Reading a nanobody interface on a ParE-like toxin

The surface this nanobody covers is a stretch of beta strands, with neighboring loops and helices, on a bacterial ParE-like toxin domain-containing protein. Every structure and binding outcome here comes from computation, with nothing measured.

Target sequence: MISHTTDRFRKALKELPDHIQHQAKVAFELWKKNPYHPSLRFKQIHSSKPIYSVRIGRGYRAIGVQEDEVMIWFWIGSHADYDKLITQI

Starting nanobody: QVQLQESGGGLVQSGGSLRLSCAASRNISDFYATGWYRQAPGNQRELVASITAGGFKRYVDSVKGRFTISRDIAENTVYLQMNSLNPEDTAVYYCKGSEIEGIDVPYYWGKGTQVTVSS

Residues are numbered sequentially along each chain, without an antibody numbering scheme. Mutations are always in the binder, and each trial is compared with the parent sequence, the best design so far.

The binder's Thr34 in CDR1 has no steady target contact, while Arg58 in CDR2 forms salt bridges with target Asp68 and Glu69. Can you tell whether T34S with R58K damages the interface? No, the pair likely benefits binding, and it enters the parent sequence. Ser34 also makes no steady contact. Lys58 rests against Asp68 without either bridge, and binder Thr52 gains contact with target Glu67. These contacts do not clearly explain the gain.

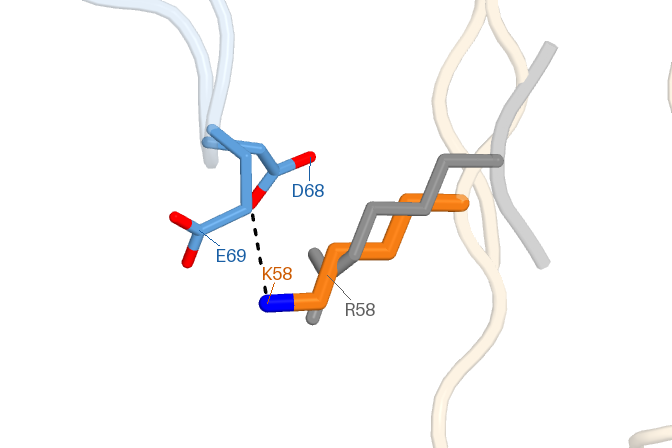
R58K beside target Asp68 and Glu69, with the old side chain gray, the new one orange and target residues blue. Only one of the repeated predictions is pictured each time, with dashes for its possible hydrogen bonds; only those that persist from model to model count as bonds in the text.

Binder Ala33 in CDR1 touches target Glu67, and Lys58 touches target Asp68. Is there any binding benefit from A33M with K58R? Neither benefit nor harm is predicted, so the parent sequence stays. Met33 extends to target Val70 and Ile72, and Arg58 pairs with target Glu69. Binder Tyr32 and Tyr37 gain hydrogen bonds, but Ser50, Thr52 and Phe56 lose contacts, so gains and losses may cancel.

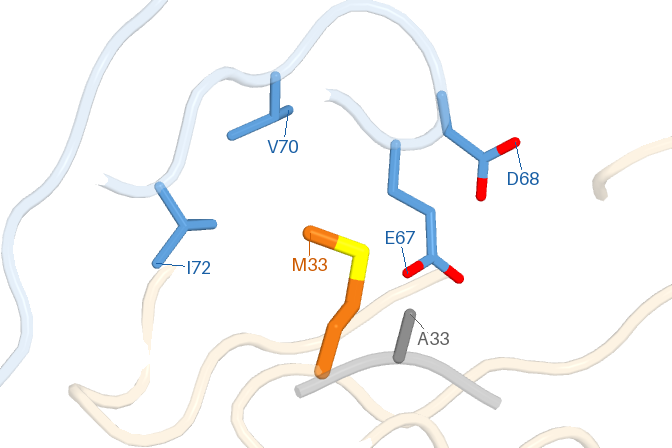
A33M among target Glu67, Asp68, Val70 and Ile72.

Binder Tyr32 in CDR1 covers target Val65 and Ile72. Val105 in CDR3 meets target Lys49, Ile51 and Val65, with a backbone hydrogen bond to Lys49. Would Y32D with V105K compromise the binder's hold? Yes, severely, by prediction. No reliable binding arrangement emerges. Both mutations put charges against nonpolar side chains, and Lys105 could also repel Lys49, though neither can be blamed alone.

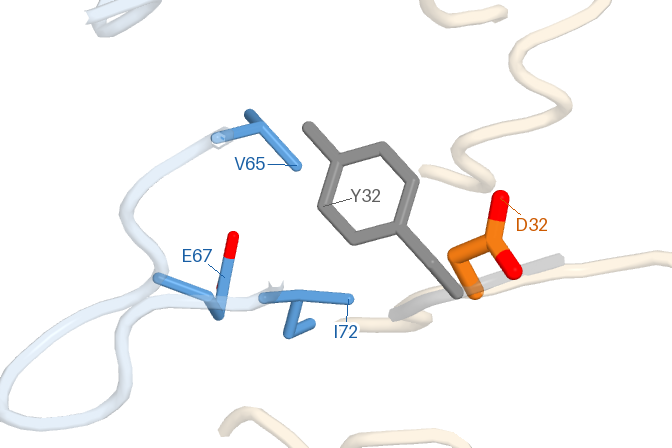
Y32D near target Val65, Glu67 and Ile72, with the variant laid onto the earlier design's pose.

In CDR3, Ile100 leans on target Phe74, and Ile103 nestles among target Ile63, Phe74, Trp75, Leu85, Ile86 and Ile89. Does I100V with I103L damage the interface? Yes, binding likely suffers greatly, and the complex cannot be modelled with confidence. Valine is shorter than isoleucine and leucine branches differently, which suggests that shape matters as well as hydrophobicity at one or both positions.

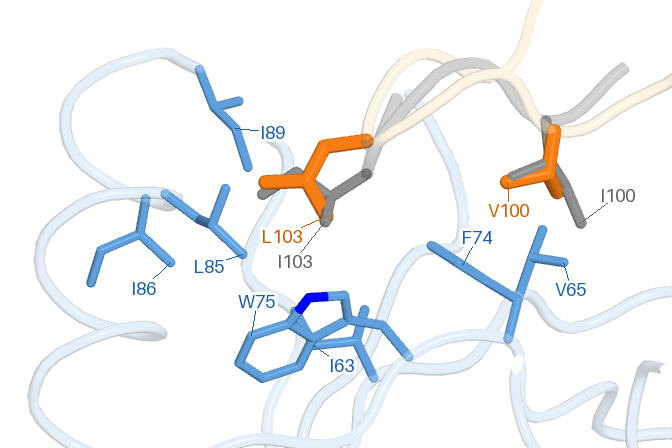
I100V and I103L near target Ile63, Phe74, Trp75, Leu85, Ile86 and Ile89.

Is there any benefit from A33M alone, replacing the alanine that touches target Glu67? None: it is a predicted liability in this parent sequence. Met33 adds target Asp68 and Val70, and binder Tyr32 and Tyr37 gain hydrogen bonds. However, binder Ser50 loses its bond to Asp68, Thr52 leaves Glu67, and Ile103 leaves target Trp75. With these neighbors, the longer side chain may unsettle the fit.

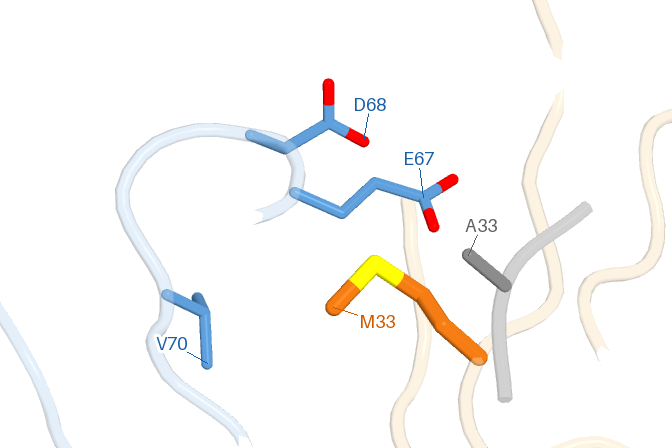
A33M beside target Glu67, Asp68 and Val70.

Binder Tyr32 lies over target Val65 and Ile72, and Asp104 in CDR3 forms a salt bridge with target Lys49. Would Y32L with D104T weaken the hold? Yes, the predicted loss is large, with no dependable placement of the binder. Leucine remains nonpolar but lacks the broad ring, and threonine cannot supply the negative charge. Either loss could be responsible.

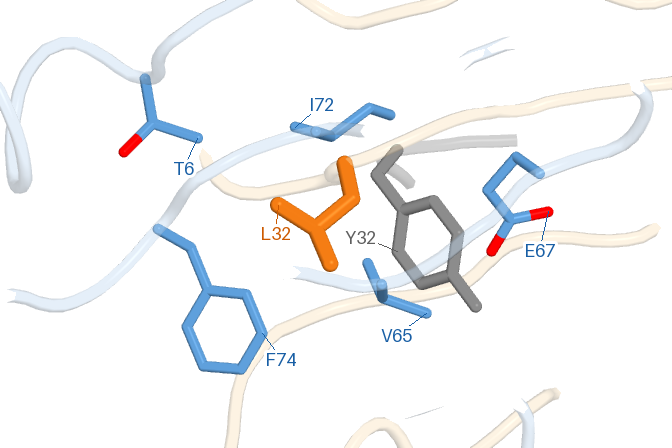
Y32L near target Val65, Glu67, Ile72 and Phe74.

Can you tell whether I100L with D104A harms the interface, given that Ile100 touches target Phe74 and Asp104 pairs with target Lys49? Yes, binding likely suffers badly, and the modelled arrangement is too uncertain to read. Alanine cannot form the salt bridge, and leucine may fit the aromatic ring less well, but their effects cannot be separated.

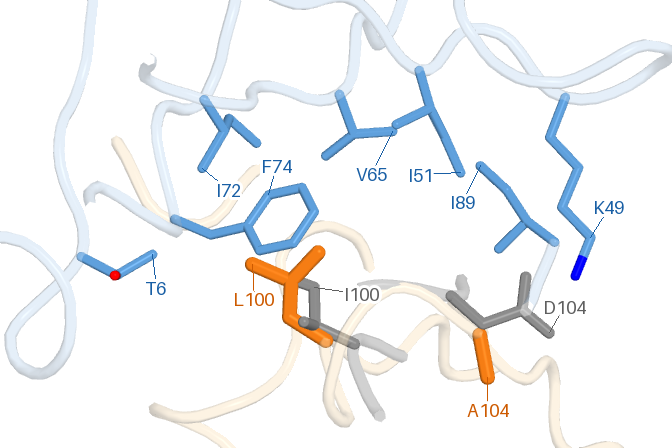
I100L and D104A near target Lys49, Ile51, Ile72 and Phe74.

Binder Ile103 fills the hydrophobic pocket between the target's strands and helix, beside Asp104 and its bridge to target Lys49. Is anything gained from I103V with D104S? No, the pair is a predicted liability. Val103 keeps only target Leu85 and Ile89, Ser104 has no steady partner, and binder Val105 no longer nestles against Lys49. An underfilled pocket and a missing charge pair are both plausible causes.

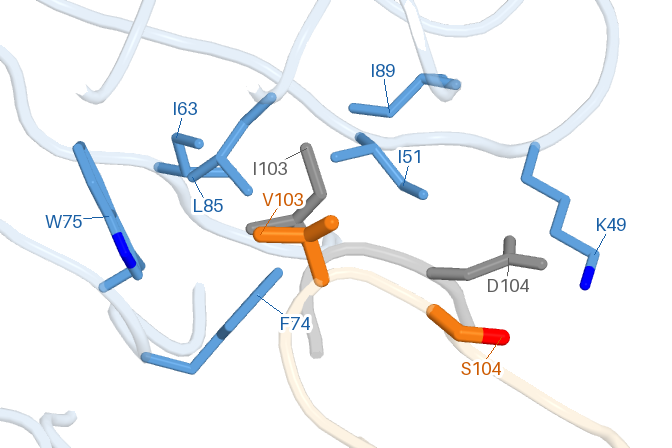
I103V and D104S near target Lys49, Ile63, Phe74, Trp75, Leu85 and Ile89.

In CDR2, Thr52 touches target Glu67, while Gly54 has no steady contact. Would T52V with G54E compromise the hold? Unlikely: it would probably tighten, and both mutations join the parent sequence. Val52 adds target Val70 and Ile72, while Glu54 and binder Ala53 reach target His4, although Val105 loses its backbone bond to target Lys49. Swapping a hydroxyl for a methyl may suit this nonpolar patch, but either mutation could supply the gain.

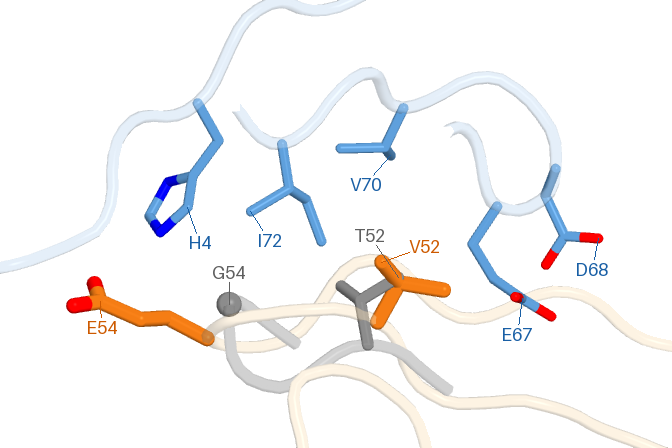
T52V and G54E near target His4, Glu67, Val70 and Ile72.

Binder Ala33 touches target Glu67, and Phe56 in CDR2 covers target Ile2 and Val70. Does A33M with F56A damage the interface? Yes, binding likely suffers. Met33 reaches Val70 and framework residues Tyr37 and Leu47 meet target Asp68, but Ala56 only grazes target His4, and binder Tyr32, Ser50 and Val52 lose contacts. Removing the ring probably uncovers nonpolar surface, though the methionine may contribute too.

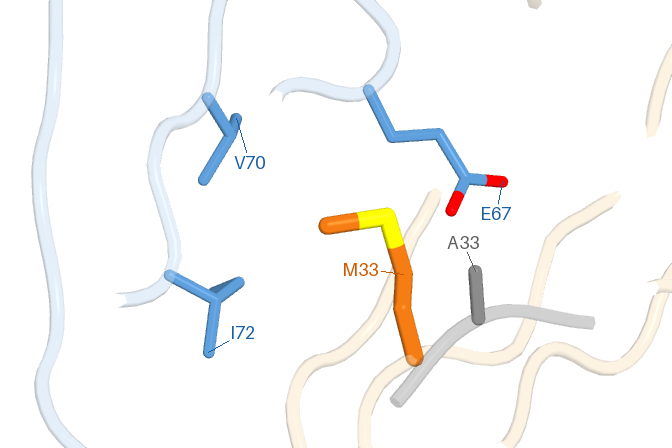
A33M beside target Glu67, Val70 and Ile72.

Is there any benefit from K58R alone, where the lysine rests on target Asp68? No benefit and no harm are predicted, so lysine stays. Arg58 keeps the contact and adds a salt bridge to Asp68. Either positive side chain seems acceptable beside this acidic loop, and an extra bridge need not improve a design.

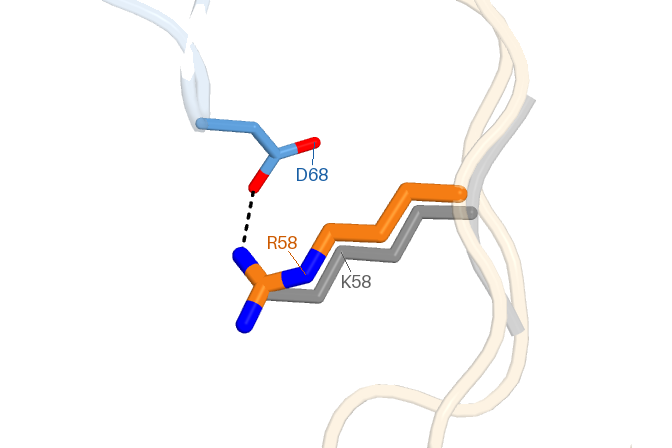
K58R beside target Asp68.

Pro106 in CDR3 only brushes target Lys49. Would P106S loosen the hold? Unlikely: a tighter hold is predicted, and serine enters the parent sequence. Ser106 has no steady target contact. Elsewhere, binder Glu54 gains a salt bridge with target Arg10, and Tyr37 and Leu47 engage target Asp68, while Val52 leaves target Glu67. Removing proline's backbone constraint may let the binder settle differently, an indirect effect.

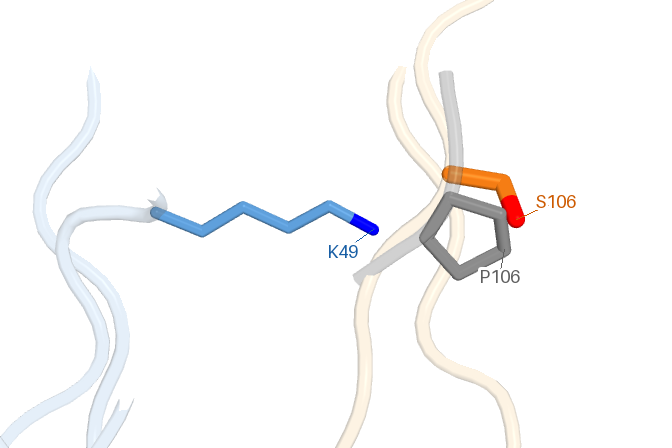
P106S near target Lys49.

Binder Val52 now touches target His4, and Lys96 in CDR3 forms a salt bridge with target Glu67. Can you tell whether V52Y with K96P damages the interface? Yes, binding likely suffers greatly. Tyr52 reaches target Val70 and Ile72, but Pro96 makes no steady contact. Hydrogen bonds also vanish from binder Ser98 to Glu67 and from Tyr37 and Lys58 to target Asp68. Proline removes a charge and may distort the base of CDR3, while tyrosine may crowd its neighbors.

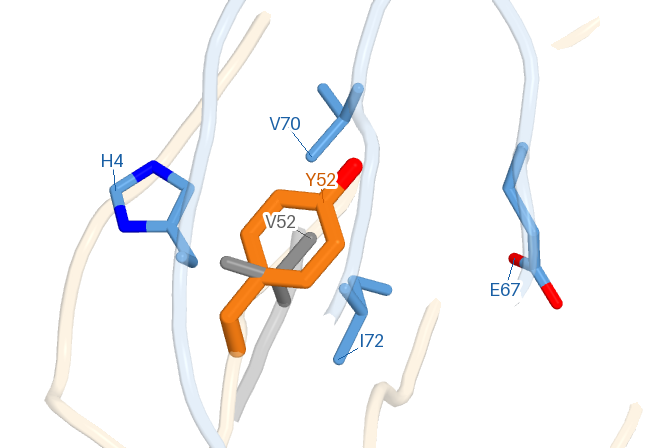
V52Y among target His4, Glu67, Val70 and Ile72.

Binder Ile100 rests on target Phe74, and Ile103 occupies the adjoining pocket. Is there any benefit from I100E with I103W? None: a large loss is predicted. Glu100 touches target Thr6, Arg8 and Phe74 without forming a salt bridge. Trp103 meets target His46, Leu85 and Ile89 but misses Ile63, Phe74, Trp75 and Ile86. The ring may be too bulky to enter, and glutamate may be a poor partner for Phe74.

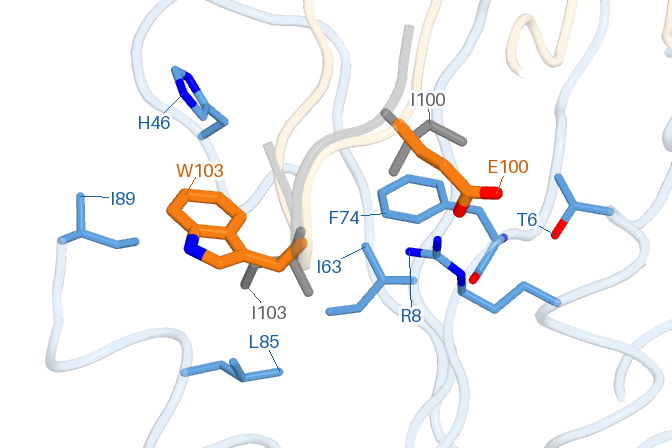
I100E and I103W near target Thr6, Arg8, His46, Phe74, Leu85 and Ile89.

Binder Phe56 spans target Ile2, His4 and Val70, while Tyr107 in CDR3 skims target Pro50, Val65 and Glu67. Would F56I with Y107K compromise the hold? Yes, it likely would. Lys107 gains a salt bridge with Glu67, but Ile56 retains only His4, and binder Lys58 loses its bonds to target Asp68 and Glu69. The new charge pair apparently cannot offset the losses, which may stem from reduced coverage at position 56.

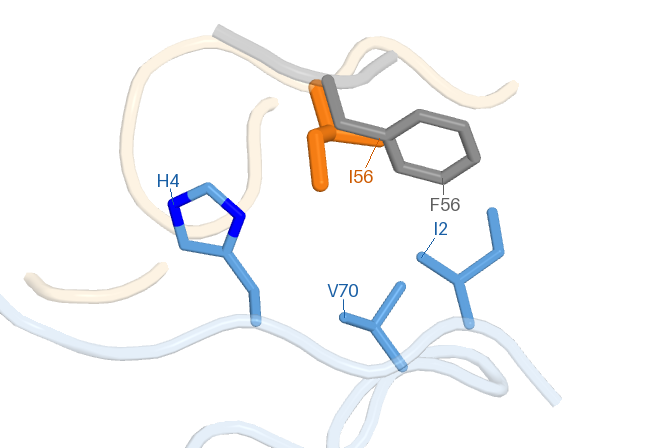
F56I beside target Ile2, His4 and Val70.

Does I100M with Y107L damage the interface, where Ile100 touches target Phe74 and Tyr107 lightly meets target Pro50, Val65 and Glu67? Yes, predicted binding falls sharply. Met100 still touches Phe74, Leu107 grazes Glu67, and binder Glu54 gains a hydrogen bond to the backbone of target Asp7. The contacts do not explain so large a drop.

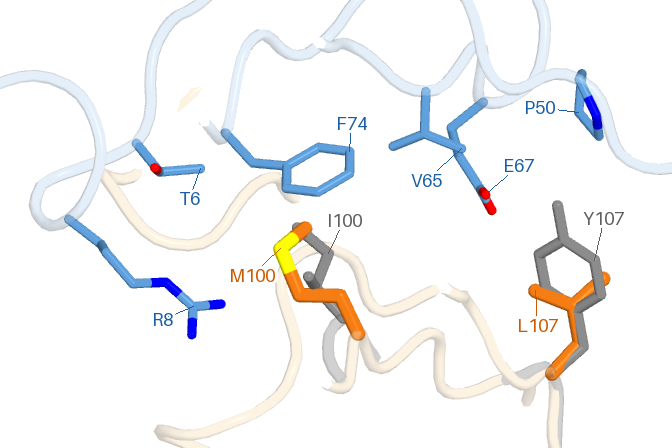
I100M and Y107L near target Pro50, Val65, Glu67 and Phe74.

Binder Ala33 touches target Glu67, and Phe56 covers target Ile2, His4 and Val70. Is there any benefit from A33M with F56W? Yes, a benefit is predicted, and both join the parent sequence. Met33 adds Val70 and target Ile72, while Trp56 keeps the same partners with a larger ring. Together they may cover the nonpolar strands more fully. Since A33M alone fares worse in an earlier parent sequence, any value it has probably depends on its neighbors.

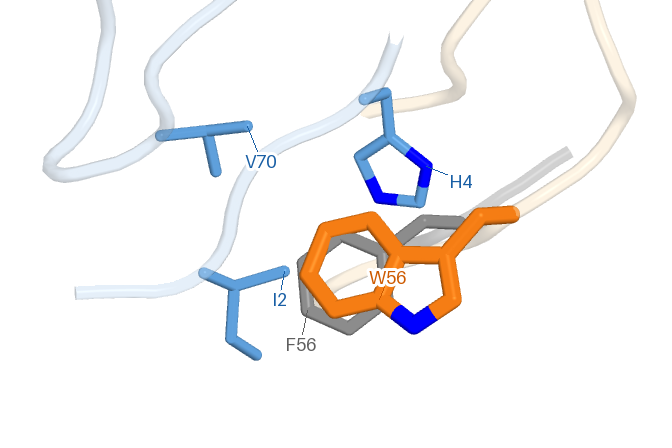
F56W against target Ile2, His4 and Val70.

Would D104W, replacing the aspartate paired with target Lys49, compromise the hold? Yes, it likely would, so aspartate stays. Trp104 lies against target Gln88, and the bridge is gone. Binder Ile103 also loses target Ile63, and Met33 trades target Ile72 for Asp68. This single mutation supports a role for the charge, though the added bulk may also disturb the fit.

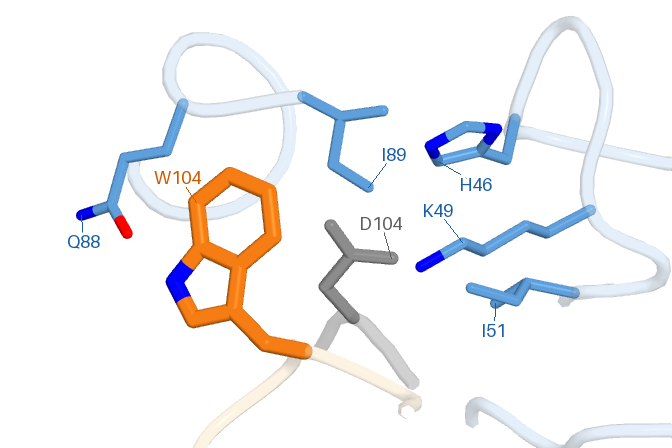
D104W near target His46, Lys49, Ile51, Gln88 and Ile89.

The best design overall carries A33M, T34S, T52V, G54E, F56W, R58K and P106S. It is predicted to bind far better than the starting nanobody, with a confidently modelled interface.

Final nanobody: QVQLQESGGGLVQSGGSLRLSCAASRNISDFYMSGWYRQAPGNQRELVASIVAEGWKKYVDSVKGRFTISRDIAENTVYLQMNSLNPEDTAVYYCKGSEIEGIDVSYYWGKGTQVTVSS

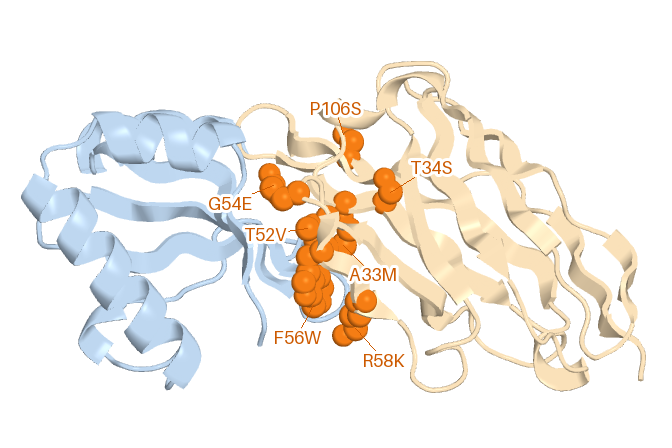
The final complex, with the target pale blue, the binder pale orange and side chains that differ from the start as orange spheres.

The predictions favor closely fitted nonpolar side chains over the target's strands. In CDR3, that means Ile103 in the pocket lined by target Ile63, Phe74, Trp75, Leu85, Ile86 and Ile89, with Ile100 on Phe74 and Val105 on target Ile51 and Val65. Binder Tyr32 and Met33 cover the patch around target Val65, Val70 and Ile72. Position 56 favors a large aromatic ring over target Ile2, His4 and Val70, with a compact valine nearby at 52.

Around this core, the predictions favor complementary polar groups: binder Asp104 for target Lys49, Glu54 for Arg10, Lys96 and Ser98 for Glu67, and Tyr37 with a positive residue at 58 for the Asp68 and Glu69 loop. Serine is preferred to proline at 106.

They argue against reshaping either CDR3 isoleucine, removing the charge at 104, losing the rings at 32 and 56, placing charges on the nonpolar patch, or combining a bulky residue at 52 with proline at 96. Most of these warnings come from paired mutations, so the cost of each one alone remains uncertain.